User: A phenylalanine on a helix of the Salmonella enterica Derepression protein lies against the CDR3 loop of a designed nanobody. I want to understand the site around it, numbering each chain sequentially rather than by an antibody scheme.

Target: MANRKPRHTHADAQRIHTHTEIDRRLFRAERLVRCMYFEAISDSSPVAELCMSSVLSYLADDLRDLRKLTEKSRQ

Starting nanobody: QVQLVESGGGMVQPGGSLRLSCAASGFTFEEYSMSWVRRAPGKGPEWVSTIFAIVDIKNYADSVKGRFTISRDNAKNTLYLQMNSLKPEDTALYYCAALDVDRPRRHWGQGTQVTVSS

Predicted structure:
């Protein structure tokens, strides 16, 4: 008879992976926004202006992926 | 304490290459946006390149695009600037900078000198 705690099932592993990925993307998005804000209010820094479109593109894609992950996690 | 130490500068002929390094300590390196800024003799600071924290967003001043490459090795807490096709106008003191995560300020190294001349 098995007397050990079961390891994660395939479904459990996928759920943990999805939640971990949601957390990683949330952290990444928050940090990116904070960096852009600090660049935008820094004197003599061209970074915010030069990088705006690239940053917004990453944020848009990241948020779209987050929406898909939250829909998947509800299923 | 945040510490940044640049190295790899030197004298080189036009058309040559150098790789600058910036050793970082005192913070979680991968979470900080990092930049290179240079100051030529008698001139103010000129932004060269930035690599954002966490995401792979890089940008360069027009004067160095296609010749310089910024990169980072998070395992070694080191920022790099690969400089190819060097020109005399690239002569400057090159500084490493880290954007603080808690307030809008930069931490600076002491710089490494790059001299491009015949």
């Amino acid at each position: 008879m098995a007397n050990r705690k079961p390891r994660h099932t395939h479904a459990d592993a996928q759920r943990i992976h999805t939640h971990t990925e949601i957390d990683r993307r949330l952290f990444r998005a928050e940090r990116l926004v904070r960096c852009m804000y600090f660049e935008a209010i820094s004197d003599s820094s061209p970074v915010a202006e030069l990088c705006m479109s690239s940053v917004l593109s990453y944020l848009a894609d990241d948020l779209r992926d987050l929406r898909k992950l939250t829909e998947k996690s509800r299923q | 304490q945040v510490q940044l130490v640049e190295s790899g500068g030197g004298m080189v002929q036009p058309g040559g290459s150098l790789r600058l390094s910036c050793a970082a300590s005192g913070f979680t390196f991968e979470e900080y946006s990092m930049s290179w800024v240079r100051r030529a003799p008698g001139k103010g600071p000129e932004w060269v390149s930035t690599i954002f924290a966490i995401v792979d967003i890089k940008n360069y001043a027009d004067s160095v695009k296609g010749r310089f490459t910024i990169s980072r090795d998070n395992a070694k807490n080191t920022l790099y600037l690969q400089m190819n096709s060097l020109k005399p106008e690239d002569t400057a003191l090159y500084y490493c900078a880290a954007l603080d995560v808690d307030r809008p300020r930069r931490h600076w190294g002491q710089g490494t000198q790059v001299t491009v001349s015949s």

Advisor: That is target F38, on a largely helical surface mixing hydrophobic side chains with charged ones such as R31 and E39. The binder's CDR2 covers much of the hydrophobic area, while its framework W47 rests on target P46, V47 and L50. Structures and outcomes here are computed, not measured, and reflect how a prediction model rates each variant's interface.

User: What does D100Y do in CDR3?

Advisor: It scores below the start, which remains the running best. Binder D100 only grazes target F38, yet with tyrosine there the nanobody cannot be placed reliably. So faint a contact does not explain the drop.

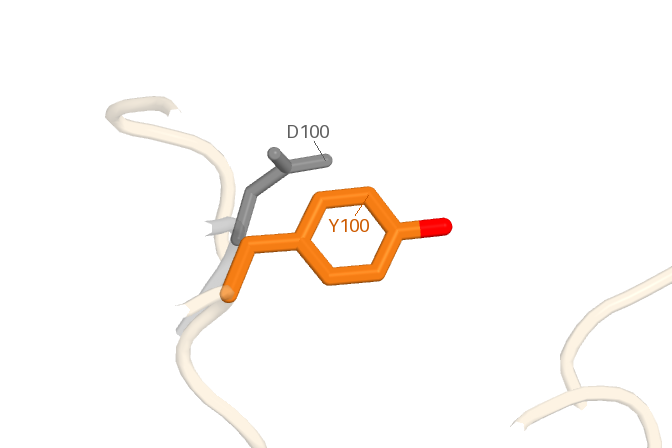
D100Y is shown with the old side chain gray and the new one orange; target residues, blue in close-ups, are too distant to appear here. The close-ups each come from a single predicted structure, whose polar contacts are dashed; only those that persist from model to model count as bonds in the text.

User: And N59I in CDR2?

Advisor: This also scores below the start and is dropped. Binder N59 hydrogen-bonds to the backbone of target L50 and rests against C51. Isoleucine's side chain cannot make that bond, which may be why the modelled complex becomes uncertain.

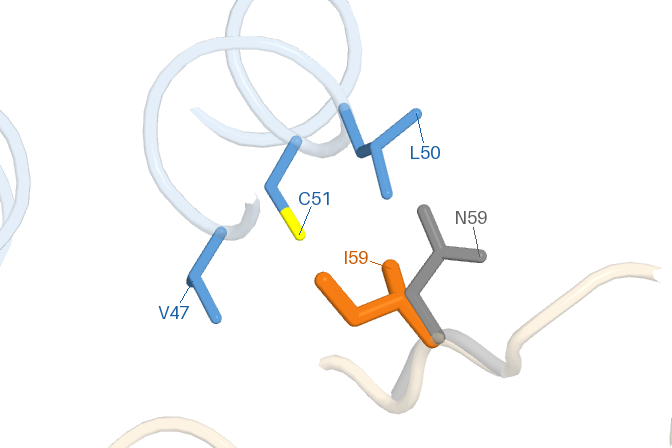
N59I, laid onto the earlier design's pose, appears with target V47, L50 and C51.

User: How about S33R+V101E?

Advisor: The pair lands below the start. Binder S33 in CDR1 just brushes target C35, and binder V101 lies against target R31. The variant has no dependable pose. Arginine might crowd the interface, or glutamate might spoil nonpolar packing, but their effects cannot be separated.

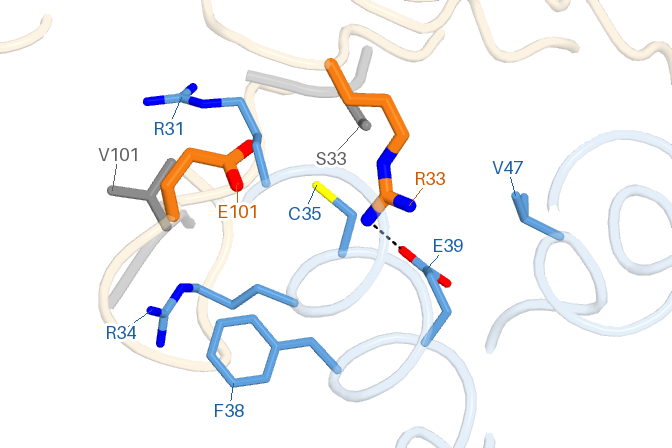
S33R+V101E is shown with target R31, R34, C35, F38, E39 and V47.

User: What comes of E31D+L99T?

Advisor: It scores about level with the start and is not kept. Binder D31 preserves the backbone hydrogen bond to target R31, while T99 holds target F38 but gives up E39. Elsewhere, binder V101 picks up target R34 and C35, and binder D102 forms a salt bridge with target R31, while contacts with target I41 and S45 disappear. The gains and losses may cancel.

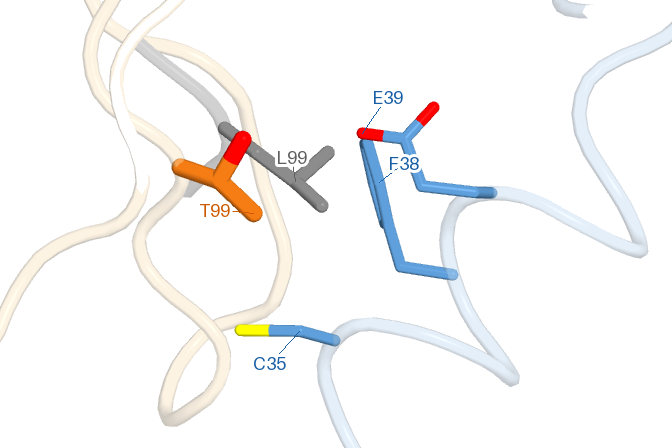
L99T is drawn beside target C35, F38 and E39.

User: And L99W+R106H?

Advisor: That falls below the start, with no trustworthy placement. Binder L99 sits against target F38 and E39, and binder R106 makes a salt bridge to E39 and a hydrogen bond to target S45. Tryptophan may be too bulky, and the shorter, mostly neutral histidine is a poor partner for glutamate. Either could be responsible.

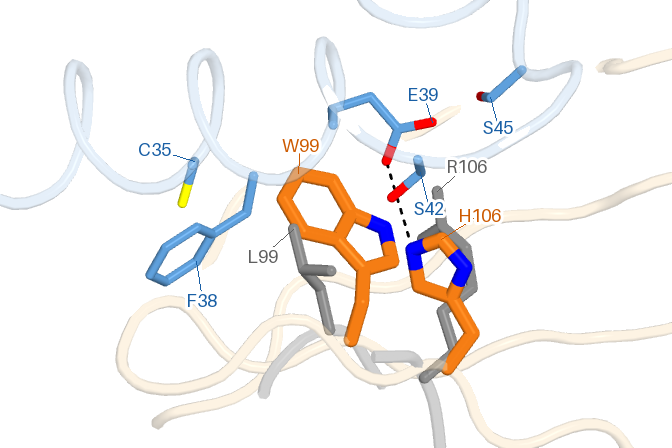
L99W+R106H appears with target C35, F38, E39, S42 and S45.

User: What about P104F in CDR3?

Advisor: P104F scores above the start and becomes the running best. Proline touches target F38 and I41; phenylalanine keeps both and reaches Y37. Its broad ring plausibly suits this aromatic patch. Nearby, binder V101 gains target R34 and C35, and binder D102 pairs with target R31, although binder R106 loses its bond to target S45.

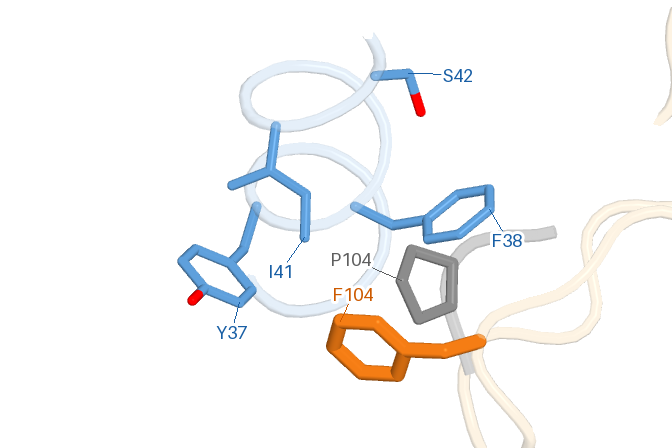
P104F is shown with target Y37, F38, I41 and S42.

User: With F104 carried forward, how does L99T+D102I fare?

Advisor: It scores far below the running best. Binder L99 contacts target C35, F38 and E39, and binder D102 has its salt bridge to target R31, but the variant finds no convincing pose. Since L99T is tolerated in an earlier pairing, suspicion falls on the lost charge, though D102I is not isolated.

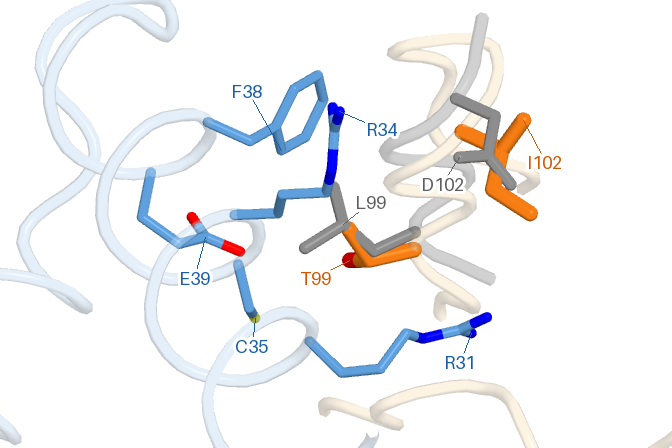
L99T+D102I is drawn with target R31, R34, C35, F38 and E39.

User: And F52Y+V101A?

Advisor: This too comes in far below the running best, and its placement is uncertain. Binder F52 in CDR2 nestles among target L32, C35, M36, V47, C51 and V55. Burying a tyrosine hydroxyl in that nonpolar pocket could be costly. However, alanine also trims the binder side chain that meets target R34 and C35, so both may contribute.

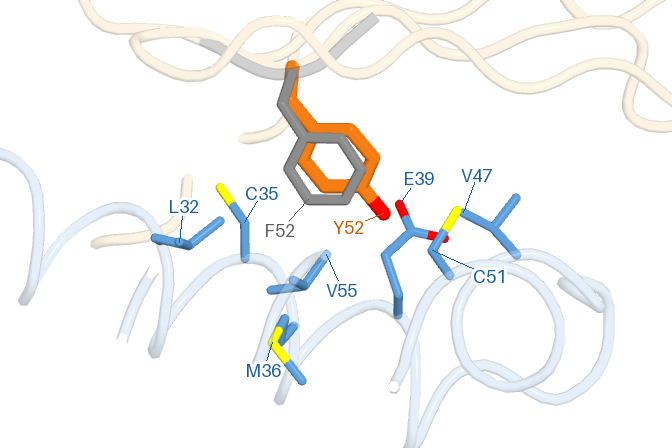
F52Y appears among target L32, C35, M36, E39, V47, C51 and V55.

User: What does I57M do in CDR2?

Advisor: It scores below the running best. Binder I57 touches target S54, V55 and Y58, and methionine loses Y58. Binder T50 also leaves target V47, binder F104 leaves target I41, and the bond from binder N59 to target L50 goes. The stiffer, branched isoleucine may help seat the whole nanobody.

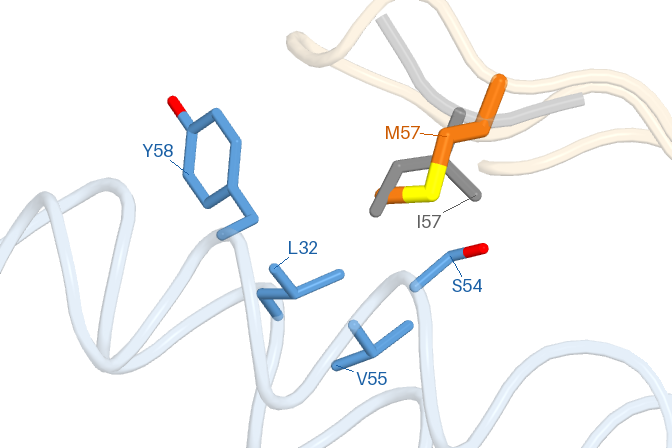
I57M is shown with target L32, S54, V55 and Y58.

User: How about L99F alone?

Advisor: The score drops far below the running best. Leucine fits against target C35, F38 and E39, whereas phenylalanine leaves the complex poorly defined. Together with the tryptophan variant, this suggests that binder position 99 lacks room for a rigid ring.

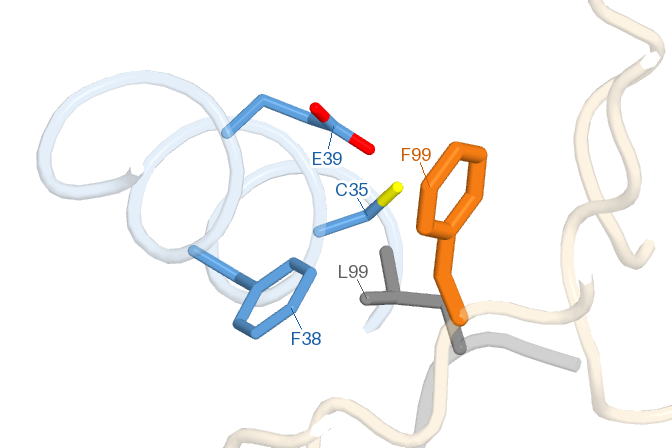
L99F is drawn beside target C35, F38 and E39.

User: And I54L in CDR2?

Advisor: This scores above the running best and is carried forward with P104F. In the preceding design, binder I54 touches target F27 and R28; leucine adds R31. It is the same size but branches farther from the backbone, which may fit better against the target's ring and the nonpolar stems of its arginines.

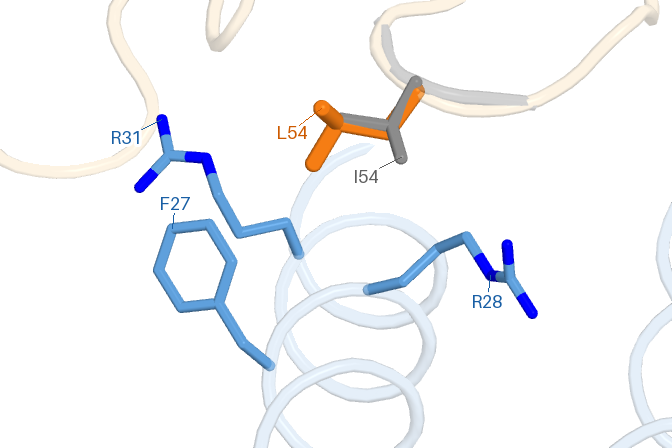
I54L appears with target F27, R28 and R31.

User: What happens with F52V?

Advisor: It falls far below the running best. Where phenylalanine fills the target's hydrophobic pocket, valine scarcely reaches L32 and C51. Binder N59 gains some packing against target L50, apparently too little to make up for a largely vacant pocket. Here the substitution stands alone, so the loss traces to binder position 52.

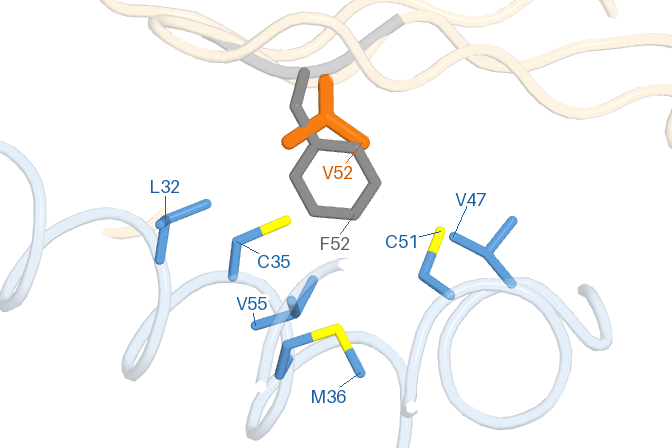
F52V is shown among target L32, C35, M36, V47, C51 and V55.

User: And L54N+F104V?

Advisor: Together they score below the running best. Binder N54 keeps target R28 but lets go of F27 and R31, while binder V104 keeps target F38 but loses Y37. Both give up an aromatic neighbor, a plausible cause, though their shares are unknown.

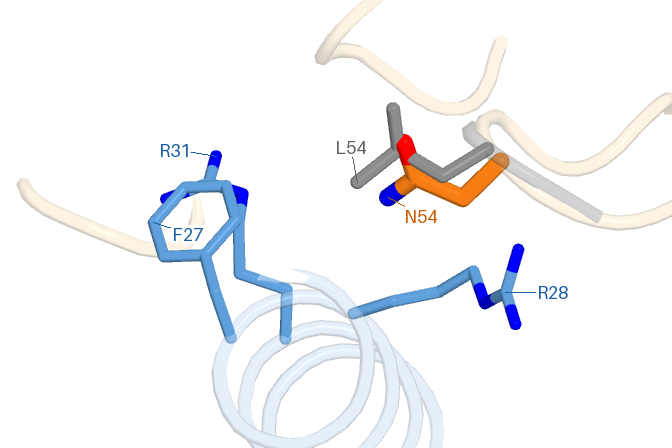
L54N is drawn with target F27, R28 and R31.

User: How does L99M+V101L compare?

Advisor: It roughly ties the running best, which stays in place. Flexible methionine keeps leucine's contacts with target C35, F38 and E39. Binder L101 adds target R31 and F38 and a backbone hydrogen bond to R34, which binder F104 now touches too. Meanwhile, binder E31 loses its backbone bond to target R31. Extra contacts need not raise predicted affinity.

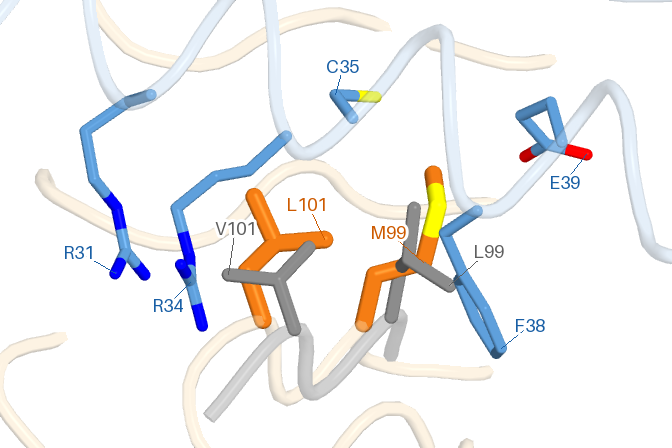
L99M+V101L appears with target R31, R34, C35, F38 and E39.

User: What about N59L?

Advisor: N59L scores far below the running best. Leucine still touches target C51 but loses the hydrogen bond to the L50 backbone. Binder CDR3 gains bonds to target R34, while binder E31, T50 and L99 lose links to target R31, V47 and E39, respectively. With both isoleucine and leucine faring badly, the asparagine's amide appears to matter more than hydrophobic bulk.

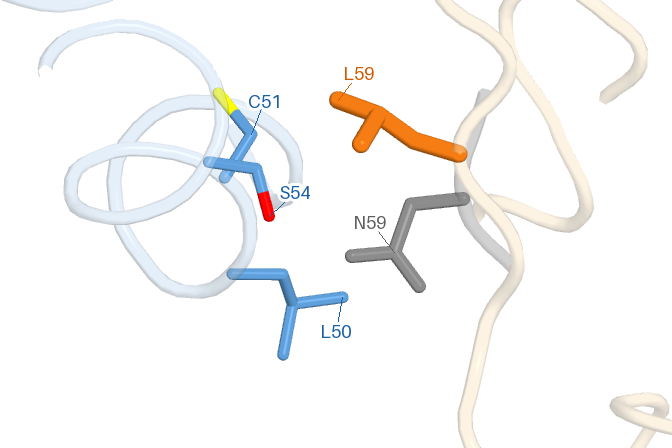
N59L is shown beside target L50, C51 and S54.

User: And E31I+L99A?

Advisor: This pair scores above the running best and replaces it. Binder I31 in CDR1 keeps glutamate's contact with target F27 and its backbone bond to target R31, and now also packs against that arginine. Binder A99 retains only target F38, releasing C35 and E39, while binder V101 gains F38 and a backbone bond to target R34. Isoleucine may extend the nonpolar surface, and alanine may let CDR3 settle, but neither can be credited alone.

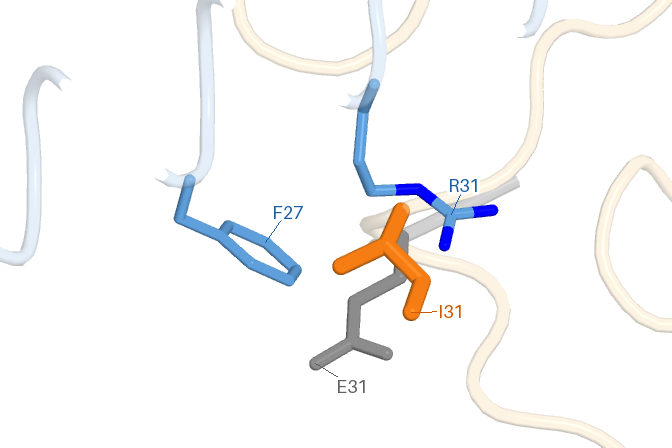
E31I is drawn with target F27 and R31.

User: What does S33G do on that background?

Advisor: The score is essentially unchanged, so the running best keeps serine. Binder S33 only skims target C35, and glycine makes no consistent contact, so there seems little to lose.

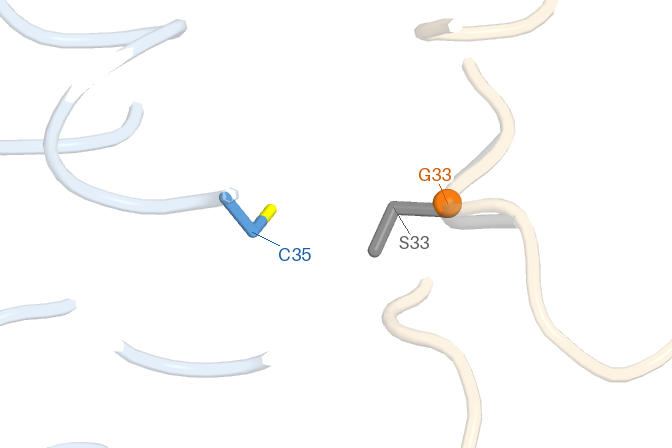
S33G appears beside target C35.

User: And R106K?

Advisor: It scores below the running best. Lysine preserves the packing against target F38 and the salt bridge to E39, but loses arginine's hydrogen bond to S42. Binder D56 also loses its backbone bond to target Y58, and binder I57 leaves target C51. Charge alone seems insufficient; arginine's broad tip can serve several partners at once.

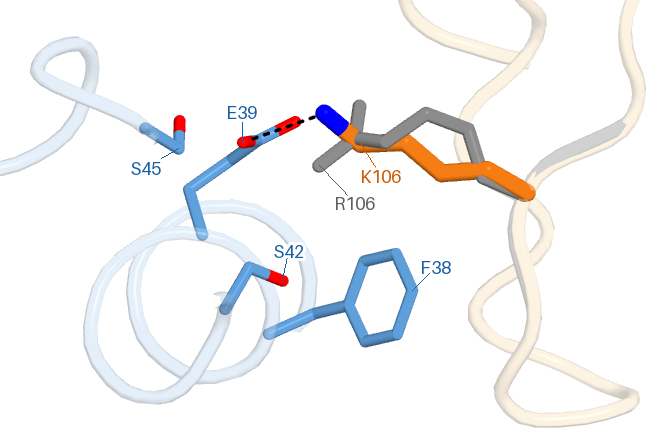
R106K is shown with target F38, E39, S42 and S45.

User: Which design is best overall?

Advisor: The one carrying E31I+I54L+L99A+P104F. It scores far above the start and has a confidently predicted interface, though whether it really binds is unknown.

Its sequence: QVQLVESGGGMVQPGGSLRLSCAASGFTFEIYSMSWVRRAPGKGPEWVSTIFALVDIKNYADSVKGRFTISRDNAKNTLYLQMNSLKPEDTALYYCAAADVDRFRRHWGQGTQVTVSS

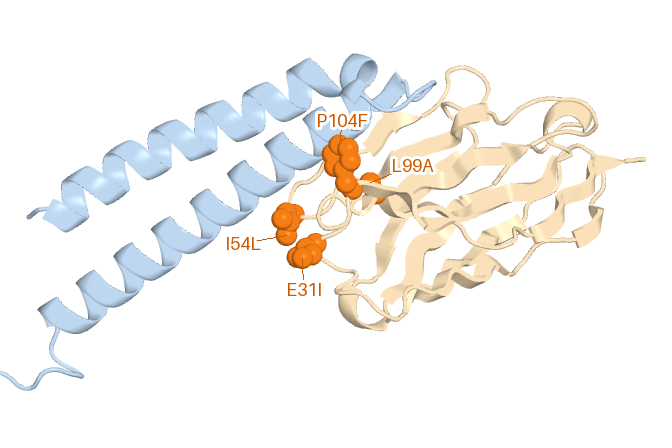
The whole final complex shows the target in pale blue and the binder in pale orange, with side chains that differ from the start as orange spheres.

User: What does this target want from a binder?

Advisor: The predictions favor a hydrophobic center with well-placed polar partners around it. Binder F52 fills the pocket lined by target L32, C35, M36, V47, C51 and V55, flanked by binder W47 and a branched I57. Leucine at binder position 54 suits target F27, R28 and R31, and phenylalanine at 104 suits target Y37, F38 and I41. Binder I31 and A99 are favored as a pair.

Among polar contacts, the predictions favor binder N59 bonding to the target L50 backbone, binder R106 spanning target E39 and S42, and, less certainly, binder D102 pairing with target R31. On the binder, they argue against shrinking F52, putting aromatic rings at 99 or tyrosine at 100, making 59 hydrophobic, and assuming that I57M or R106K is harmless just because the chemistry is similar.